# Designing an antibody against an acidic loop and its neighboring strands

A single aspartate, held out on an acidic loop, gives this site its character. Around it lie a glutamate, a proline and several tyrosines, and beside the loop runs a strand surface carrying both basic and acidic side chains. The target is a bacterial DUF4160 domain-containing protein, and the binder is an antibody Fv. Every structure and every verdict on binding below was computed by a model; nothing was measured at the bench.

Target sequence: MPTVLRVGPYRFFFYAGDYDEPPHIHVERESRTAKLWHDPVRLERSGGFSRAETQKIGRLVEQHKASLLRSWDEFFND

Starting antibody, heavy and light variable domains: VH: EVQLVESGGGLVQPGGSLRLSCAASGFTISDYYIHWVRKAPGKGLEWVARINPRRGVRRYADSVKGRFTISADTSKNTAYLQMNSLRAEDTAVYYCSRFDPDYYYGLDYWGQGTLVTVSS VL: DIQMTQSPSSLSASVGDRVTITCRASQDIDDELAWYQEKPGKAPKLLIYSASSLYSGVPSRFSGSRSGTDFTLTISSLQPEDFATYYCQQEYSKLWTFGQGTKVEIK

A model of the two together, with the target as the first chain:
Amino acid sequence: MPTVLRVGPYRFFFYAGDYDEPPHIHVERESRTAKLWHDPVRLERSGGFSRAETQKIGRLVEQHKASLLRSWDEFFND
Amino acid sequence: EVQLVESGGGLVQPGGSLRLSCAASGFTISDYYIHWVRKAPGKGLEWVARINPRRGVRRYADSVKGRFTISADTSKNTAYLQMNSLRAEDTAVYYCSRFDPDYYYGLDYWGQGTLVTVSS
Amino acid sequence: DIQMTQSPSSLSASVGDRVTITCRASQDIDDELAWYQEKPGKAPKLLIYSASSLYSGVPSRFSGSRSGTDFTLTISSLQPEDFATYYCQQEYSKLWTFGQGTKVEIK
């Protein structure tokens, strides 16, 4: 699970085995997890995050979208 | 309750065909990847194929590529394995299983398997 | 293809023993590895995901660890129901592969 970004308590990563998935990002904080798409930025799944926290995570993903997508493309496309 | 039930196994001659079914209940298959894994007598587990039913993406082990086709019918909540040009080495118990691409728990639920015997 | 090599192929142990099974990947697979238990006539059961995470409902005597491309399944105190064949399996590449299995037998 390559780490792509750390912002505050949040770890942003993807699974190397995600060859069959559209670009997305996993986010974790301790035991809490979420999965978000990039186009558009939206929550796919949340485990343990509050609504307020998922909104904050969505804003962080939007803010770093270009960097997160570059990391995805570099890993899966080249 | 999450369940997968395989069916369609049996005795077939070399060169023959069989279609296996994997009926799912307690979850929607379009939210998961569906996998086929087999165990031949005296051998270990061998991954065979997977499908992402939502996107239709399919992958196969080299040992079965070109002979087997995995498919899904989301309206019946069922996956299939079409096996053509069967060989003696395809004799095995065939399991279907699911994989959650959101949590990556591995193959967390399995059916009880269906036996395929390829023999003259 | 990524080859997964398990050792030993089989072992004999007594109830209460500490059992260690090793799986080596032919290349870096990060922590994208799962462990399964298989008993005769039964479907395999997931034990460990992501190299070291215990799956829900699995007894805490099971644990997994990683050092580079070497992965270890440990049973801290073997129970009668733990006599089975154990498989590692990589989820890193497009084509998934299992190790050849390790059979744990009654001594």
């Amino acid at each position: 699970m390559p780490t792509v970004l750390r912002v505050g308590p949040y770890r942003f990563f993807f699974y190397a085995g995600d060859y069959d998935e559209p670009p997305h990002i996993h986010v974790e904080r301790e035991s809490r997890t979420a999965k978000l798409w990039h186009d558009p930025v939206r929550l796919e799944r949340s485990g343990g995050f509050s609504r307020a926290e998922t909104q904050k995570i969505g804003r962080l993903v939007e803010q770093h979208k270009a960097s997160l997508l570059r990391s995805w493309d570099e890993f899966f496309n080249d | 309750e999450v369940q997968l039930v395989e069916s369609g196994g049996g005795l077939v001659q070399p060169g023959g065909s069989l279609r296996l079914s994997c009926a799912a209940s307690g979850f929607t298959i379009s939210d998961y990847y569906i996998h086929w894994v087999r165990k031949a007598p005296g051998k270990g587990l061998e991954w065979v194929a997977r499908i992402n039913p939502r996107r239709g993406v399919r992958r196969y082990a080299d040992s079965v590529k070109g002979r087997f086709t995995i498919s899904a019918d989301t309206s019946k909540n069922t996956a299939y394995l079409q096996m053509n040009s069967l060989r003696a080495e395809d004799t095995a118990v065939y399991y279907c299983s699911r994989f959650d691409p959101d949590y990556y728990y591995g193959l967390d639920y399995w059916g009880q398997g269906t036996l395929v015997t390829v023999s003259s | 293809d990524i080859q997964m090599t398990q050792s030993p192929s089989s072992l004999s142990a007594s109830v209460g023993d500490r059992v260690t099974i090793t799986c080596r990947a032919s290349q870096d697979i990060d922590d994208e590895l799962a462990w399964y238990q298989e008993k005769p006539g039964k479907a395999p059961k997931l034990l460990i995901y992501s190299a070291s995470s215990l799956y829900s409902g699995v007894p805490s005597r099971f644990s997994g660890s990683r050092s580079g491309t070497d992965f270890t399944l440990t049973i801290s105190s073997l129970q009668p129901e733990d006599f089975a064949t154990y498989y590692c399996q990589q989820e890193y590449s497009k084509l998934w592969t299992f190790g050849q299995g390790t059979k744990v037998e009654i001594k």

Numbering runs sequentially along each chain, so it will not match the usual antibody schemes.

The aspartate is target D20. In the starting model, heavy-chain R50 and R59 form salt bridges with it, while heavy-chain Y33 lies against it and hydrogen-bonds to target E21. Heavy-chain R54 pairs with target E44. In CDR-H3, D100 and D102 reach basic residues on the target strands, and Y104 meets target Y15, G17 and D18. The light chain covers the target's N-terminus and the loop around A16. Each design below is compared with the parent, meaning the best design up to that point.

## Light-chain Y92R

This design replaced tyrosine with arginine at light-chain position 92, in CDR-L3, and the change is predicted to impair binding. The parent stayed as it was. Y92 had rested against target A16. The modelled R92 kept that contact, added target F75, and formed hydrogen bonds to the backbone of A16 and to Y19. On paper that is a richer set of contacts, so the contacts do not explain the result.

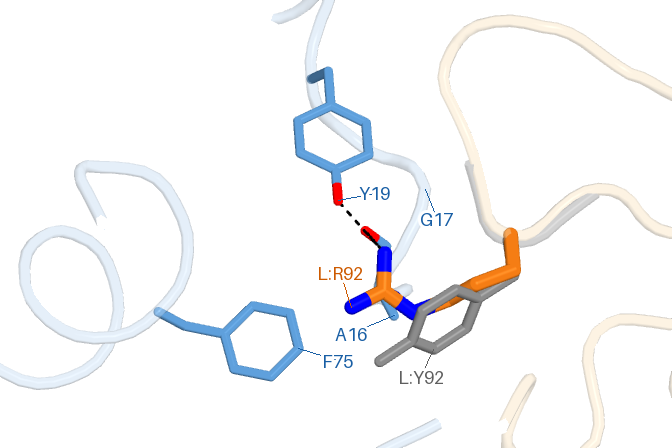
Light-chain Y92R, with the old side chain in gray, the new one in orange and target residues A16, G17, Y19 and F75 in blue. These views use one predicted model apiece and draw its polar contacts as dashes; only those that persist from model to model count as bonds in the text.

## Heavy-chain R55W

Here the arginine at heavy-chain position 55, in CDR-H2, became tryptophan. The predicted effect is positive, and this design became the new parent. R55 had touched only target P22, leaving its charge without a partner. W55 covers P22 and also reaches target E21 and W37. A broad aromatic side chain probably suits a proline and a tryptophan better than a charged, flexible one does. The gain came despite small losses elsewhere: heavy-chain Y33 no longer hydrogen-bonded to target E21, and heavy-chain R54 now sat near target R42, a like charge.

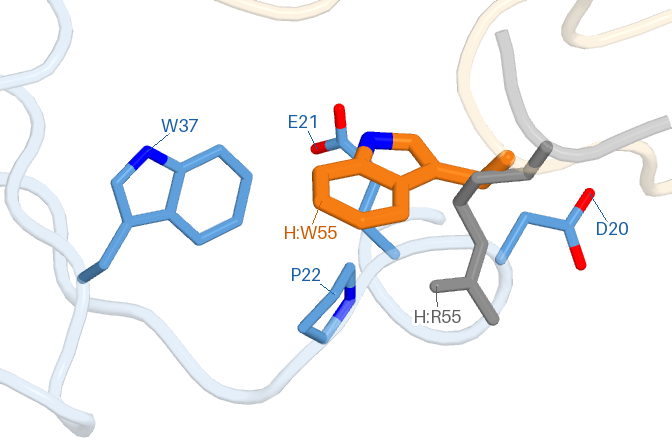
Heavy-chain R55W beside target residues D20, E21, P22 and W37.

## Light-chain Y92L

With leucine in place of tyrosine at light-chain position 92, the design is predicted to bind less well than the parent, which was kept. Both side chains lie against target A16, and no other contact changed. The change swaps an aromatic ring for a smaller aliphatic group, but nothing in the modelled contacts shows why that should matter here.

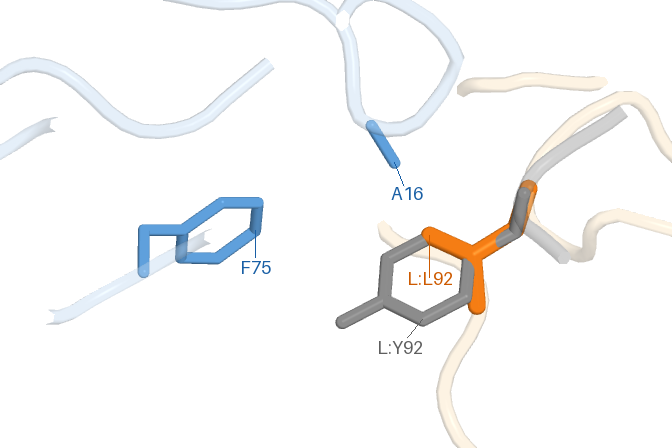
Light-chain Y92L beside target residues A16 and F75.

## Light-chain Y92H

Histidine at the same light-chain position is also predicted to be deleterious, and the parent carried on unchanged. H92 still met target A16, just as Y92 had. The differences lay nearby: light-chain D30 lost its packing against target M1, and light-chain E32 lost its packing against target Y15, while heavy-chain Y33 gained contact with target E21. Those light-chain losses may have contributed, but the contacts of residue 92 itself offer no explanation.

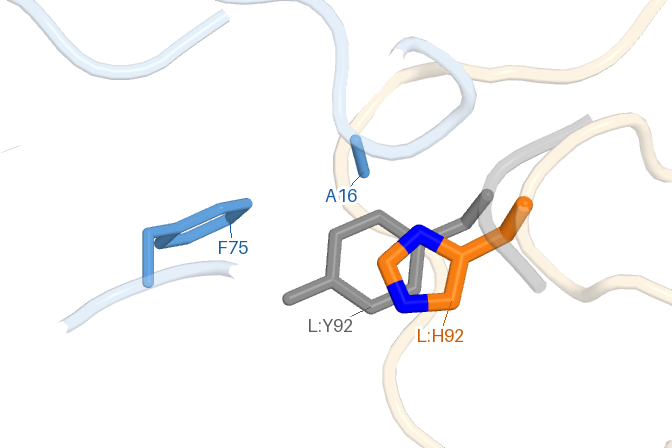
Light-chain Y92H beside target residues A16 and F75.

## Heavy-chain Y104M with light-chain K94W

This design paired two changes, methionine for tyrosine at heavy-chain position 104 in CDR-H3 and tryptophan for lysine at light-chain position 94 in CDR-L3. Together they are predicted to impair binding severely, so the parent was retained. Y104 had lain against target Y15 and hydrogen-bonded to D18 and to the backbone of G17 and D18. M104 still touched Y15 and D18 but made none of those hydrogen bonds. On the light chain, W94 kept contact with target Y19 but lost the hydrogen bond that K94 had made to it through its backbone. Methionine has no polar group suited to replacing the tyrosine's hydrogen bonds, which may account for part of the loss. The pairing does not show how much each change cost.

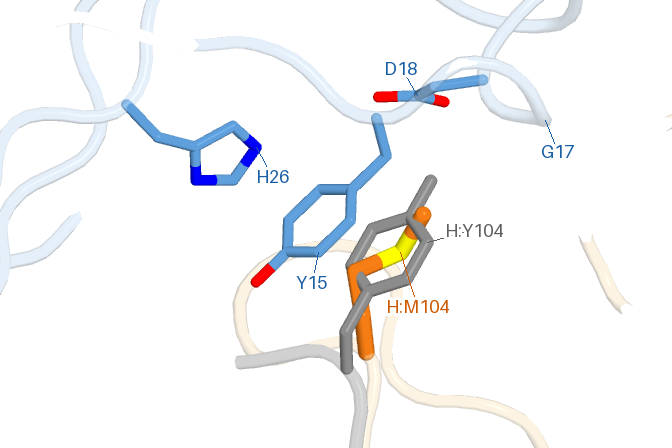
Heavy-chain Y104M beside target residues Y15, G17, D18 and H26.

## Heavy-chain D102F

At heavy-chain position 102, in CDR-H3, aspartate gave way to phenylalanine. The change is predicted to be beneficial, and this design became the parent. D102 had formed salt bridges with target K35 and R45, but it also sat close to target E44, another negative charge. F102 gave up those salt bridges and spread across target T33, A34, K35, R45, S46 and G47. The likely reason is that broad packing over the strands is worth more here than charge pairing with an acid close by. Heavy-chain Y103 also picked up contact with target T33.

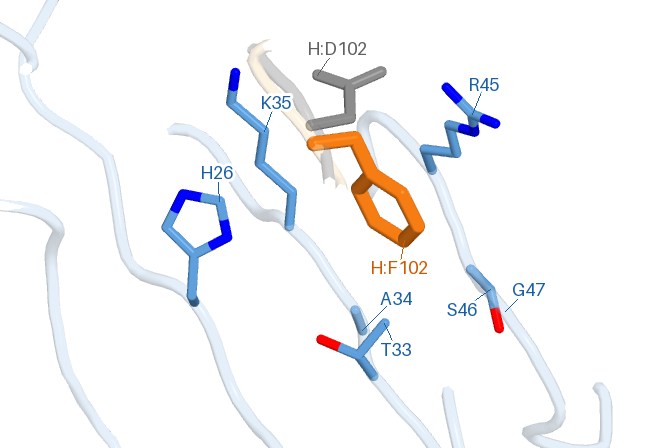
Heavy-chain D102F beside target residues H26, T33, A34, K35, R45, S46 and G47.

## Light-chain D30T with light-chain Y92V

Two light-chain changes were made together: threonine for aspartate at position 30 in CDR-L1, and valine for tyrosine at position 92 in CDR-L3. The pair is predicted to improve binding, and the design carrying both became the parent. T30 kept the hydrogen bond to the backbone of target M1 but lost the packing against that residue. V92 stayed against target A16, let go of F75, and had a backbone hydrogen bond to target Y19 where Y92 had one with G17. Overall the contacts look no richer than before, so they do not explain the gain, and it cannot be assigned to either change.

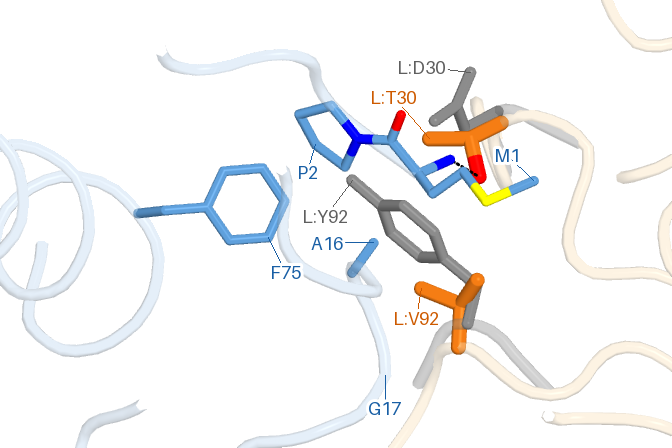
Light-chain Y92V and D30T beside target residues M1, P2, A16, G17 and F75.

## Heavy-chain Y33H

Changing tyrosine to histidine at heavy-chain position 33, in CDR-H1, is predicted to impair binding, and the parent stood. In that parent, Y33 lay against target D20 and hydrogen-bonded to D18. H33 came only marginally near D20 and E21 and made no hydrogen bond. Histidine is the shorter side chain, and it probably cannot fill the space that tyrosine occupies beside this acidic loop.

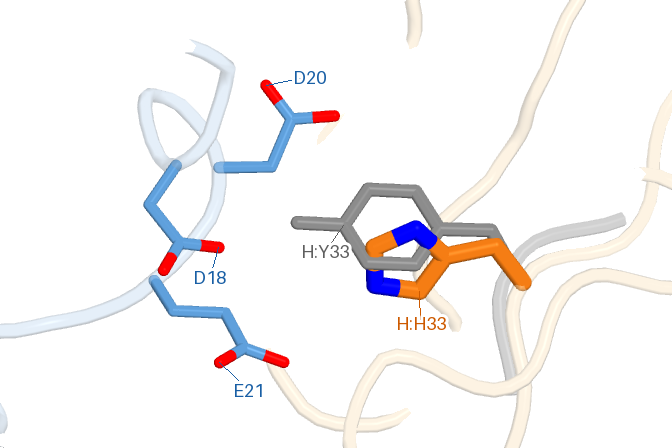
Heavy-chain Y33H beside target residues D18, D20 and E21.

## Heavy-chain F102Y

This design added a single hydroxyl group, turning phenylalanine into tyrosine at heavy-chain position 102. The predicted effect is negative, and F102 was kept in the parent. Y102 gained hydrogen bonds to the side chain of target T33 and to the backbone of T33 and G47. In return, it lost packing against target S46 and G47, and heavy-chain Y103 lost its contact with T33. The new polar contacts apparently did not repay the lost packing, which suggests that this spot favors a purely nonpolar ring.

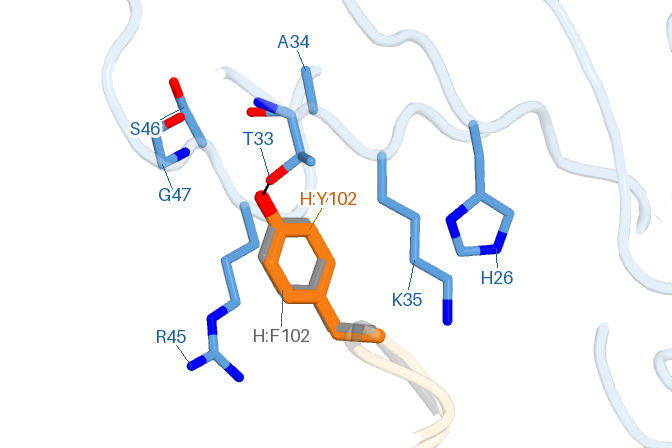
Heavy-chain F102Y beside target residues H26, T33, A34, K35, R45, S46 and G47.

## Heavy-chain Y104R

Arginine in place of tyrosine at heavy-chain position 104 is predicted to be deleterious, and the parent remained in place. Y104 had lain against target Y15 and D18 and hydrogen-bonded to D18. R104 kept the contact with Y15 and formed a salt bridge with D18, a pairing that looks attractive by charge alone. It did so without an aromatic ring, and a flexible chain is probably a poorer partner for the Y15 surface. Heavy-chain Y103 also lost contact with target T33, although Y33 regained its contacts with E21.

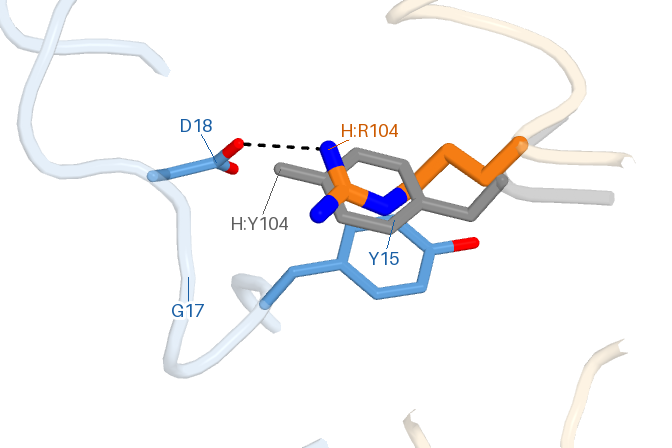
Heavy-chain Y104R beside target residues Y15, G17 and D18.

## Heavy-chain W55R with heavy-chain F102D

Both of these changes restored residues from the starting antibody: arginine at heavy-chain position 55 and aspartate at heavy-chain position 102. The combination is predicted to be strongly deleterious, so the parent was not replaced. R55 touched only target P22, giving up E21 and W37. D102 recovered its salt bridges with target K35 and R45, and with them its closeness to E44, but lost contact with T33, A34, S46 and G47. The large drop is consistent with lost aromatic packing at both places, though this design cannot divide the cost between them.

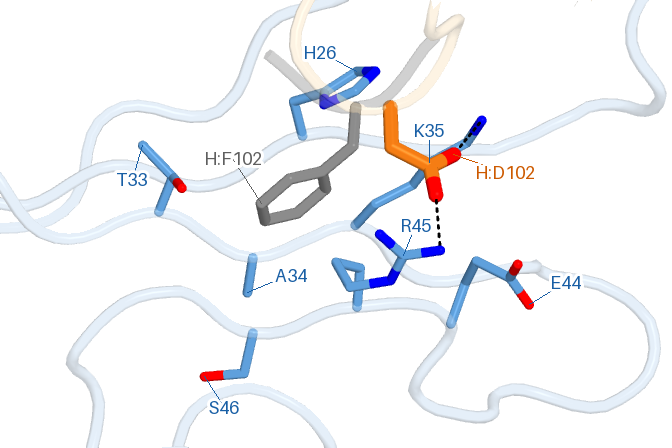
Heavy-chain F102D beside target residues H26, T33, A34, K35, E44, R45 and S46.

## Heavy-chain N52D

The asparagine at heavy-chain position 52, in CDR-H2, was changed to aspartate, and the predicted effect is strongly negative. The parent was left alone. N52 had sat at the margin of the interface, only just within reach of target D20 and E21. With D52, the model could not settle on a reliable placement of the antibody, so there are no new contacts to read. A likely reason is charge repulsion, since the change puts a negative side chain next to two acidic target residues.

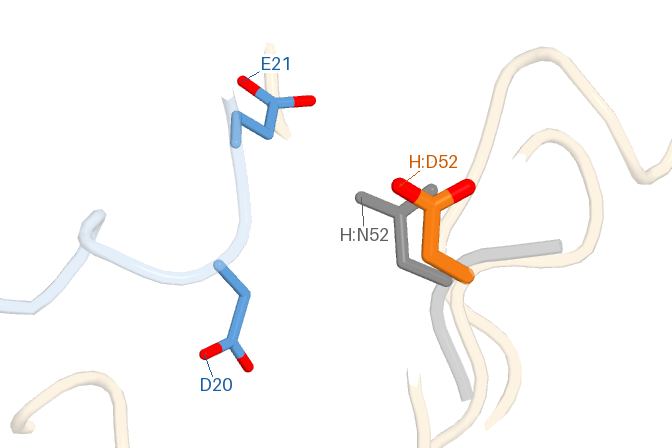
Heavy-chain N52D, laid onto the pose of the earlier design, beside target residues D20 and E21.

## Heavy-chain Y104H

Histidine replaced tyrosine at heavy-chain position 104, and the design is predicted to bind better than its parent, so it took over that role. H104 still lay against target Y15 and kept the hydrogen bond to D18, losing only the packing against D18. Histidine is smaller than tyrosine but still aromatic and polar, which probably lets it serve both target residues. Nearby, heavy-chain Y33 regained its hydrogen bond and packing with target E21, and heavy-chain R59 added packing against D20 to its salt bridge.

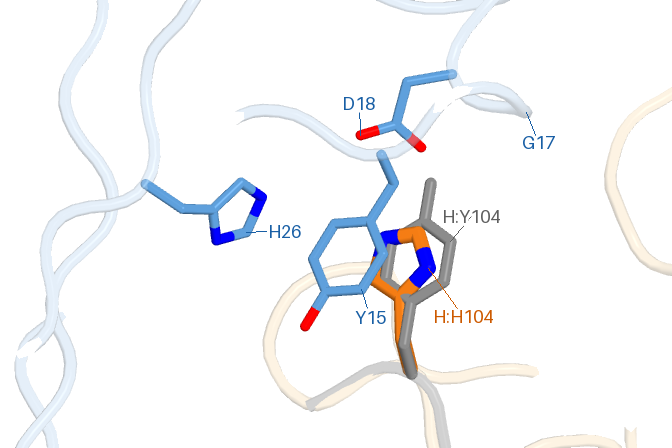
Heavy-chain Y104H beside target residues Y15, G17, D18 and H26.

## Light-chain E91A

Trimming glutamate to alanine at light-chain position 91, in CDR-L3, is predicted to be neutral, and the parent was kept. Both E91 and A91 sat at the very edge of the interface, with only a marginal approach to target G17. A side chain that does so little at the interface probably has little to lose.

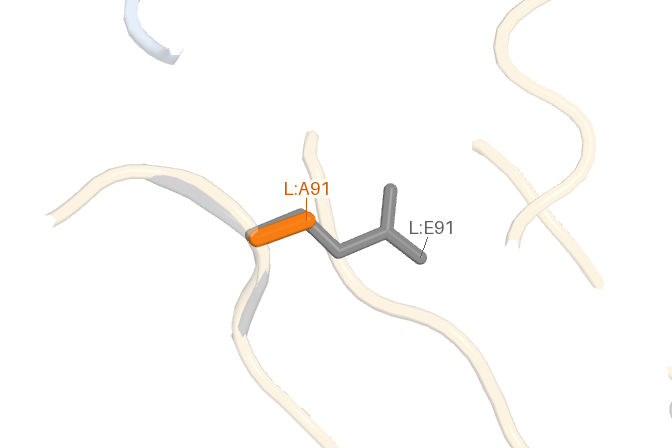
Light-chain E91A, with no target residue close enough to be drawn.

## Light-chain V92T

Threonine for valine at light-chain position 92 made no appreciable difference to predicted binding, and V92 stayed in the parent. Both residues lie against target A16. They are close in size, so the added hydroxyl group probably neither helps nor harms at this spot.

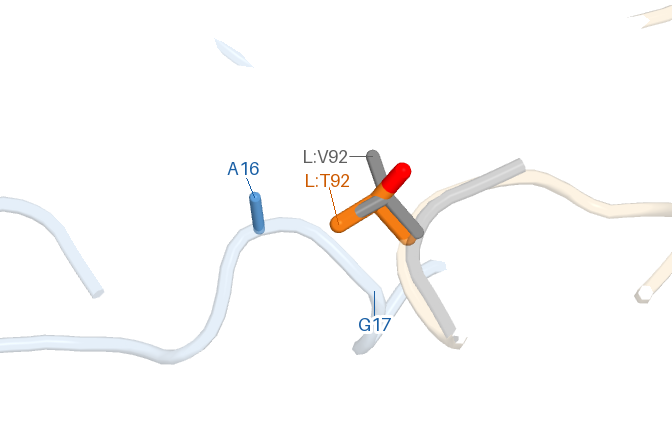
Light-chain V92T beside target residues A16 and G17.

## Heavy-chain F102D

This design returned heavy-chain position 102 to aspartate and changed nothing else. It is predicted to impair binding, and the parent kept F102. D102 again formed salt bridges with target K35 and R45, close to E44, while contact with T33, A34, S46 and G47 disappeared. Because the change stood alone, the loss belongs to this position, and it supports the inference that packing outweighs charge pairing here. Some contacts shifted elsewhere too: heavy-chain N52 gained a hydrogen bond to target E21, while R59 lost its packing against D20.

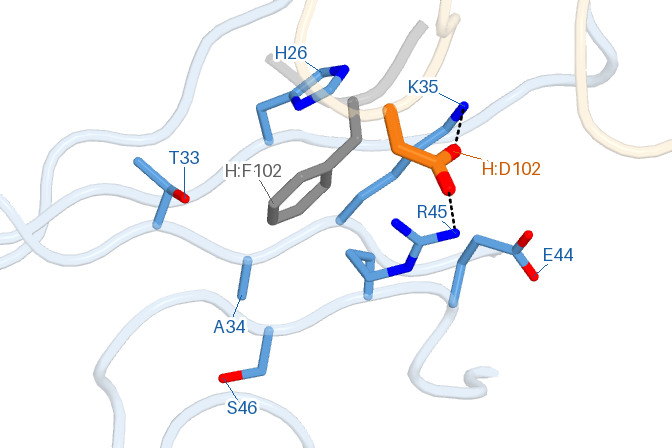
Heavy-chain F102D beside target residues H26, T33, A34, K35, E44, R45 and S46.

## The best design

The best design overall is the one that arrived with Y104H. Relative to the starting antibody it carries R55W, D102F and Y104H in the heavy chain and D30T and Y92V in the light chain. It is predicted to be a large improvement on the start, with a confidently modelled interface.

Final antibody, heavy and light variable domains: VH: EVQLVESGGGLVQPGGSLRLSCAASGFTISDYYIHWVRKAPGKGLEWVARINPRWGVRRYADSVKGRFTISADTSKNTAYLQMNSLRAEDTAVYYCSRFDPFYHYGLDYWGQGTLVTVSS VL: DIQMTQSPSSLSASVGDRVTITCRASQDITDELAWYQEKPGKAPKLLIYSASSLYSGVPSRFSGSRSGTDFTLTISSLQPEDFATYYCQQEVSKLWTFGQGTKVEIK

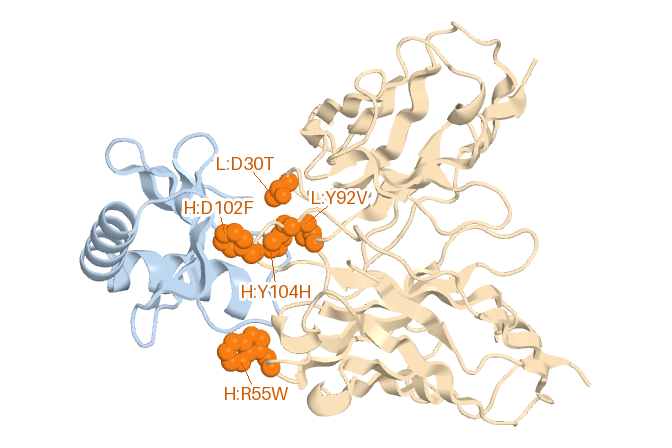
The whole final complex, with the target in pale blue, the binder in pale orange and the side chains that differ from the start as orange spheres.

## What this target wants from a binder

The predictions favor a heavy chain that answers the acidic loop with positive charge and a well-placed tyrosine. R50 and R59 hold target D20 in salt bridges throughout, though neither was varied, so their value is inferred from the contacts. At position 33, tyrosine is favored over histidine. Position 52 should not carry a negative charge, because it faces target D20 and E21.

Next to that loop, position 55 favors a large aromatic side chain that can cover target P22 and W37. Tryptophan did better than arginine when tested alone, and the paired reversal agreed.

Over the strands, position 102 favors phenylalanine. Aspartate can pair with target K35 and R45, and tyrosine can add hydrogen bonds, yet both are predicted to be worse. The lesson is to avoid trading nonpolar packing for polar contacts at this spot.

Position 104 favors an aromatic side chain that can also hydrogen-bond to target D18. Histidine is predicted to be best, then tyrosine, with arginine worse than tyrosine despite its salt bridge. Methionine also looks unfavorable, but it was tested only alongside the light-chain K94W change, so both of those verdicts remain open.

The light chain gives softer guidance. At position 92, arginine, leucine and histidine each did worse than tyrosine. Valine arrived together with D30T, so its own benefit is unproven, and threonine matched it. A small side chain against target A16 is therefore acceptable, but contacts alone do not predict what works there. Position 91 tolerates alanine and seems a poor place to look for gains.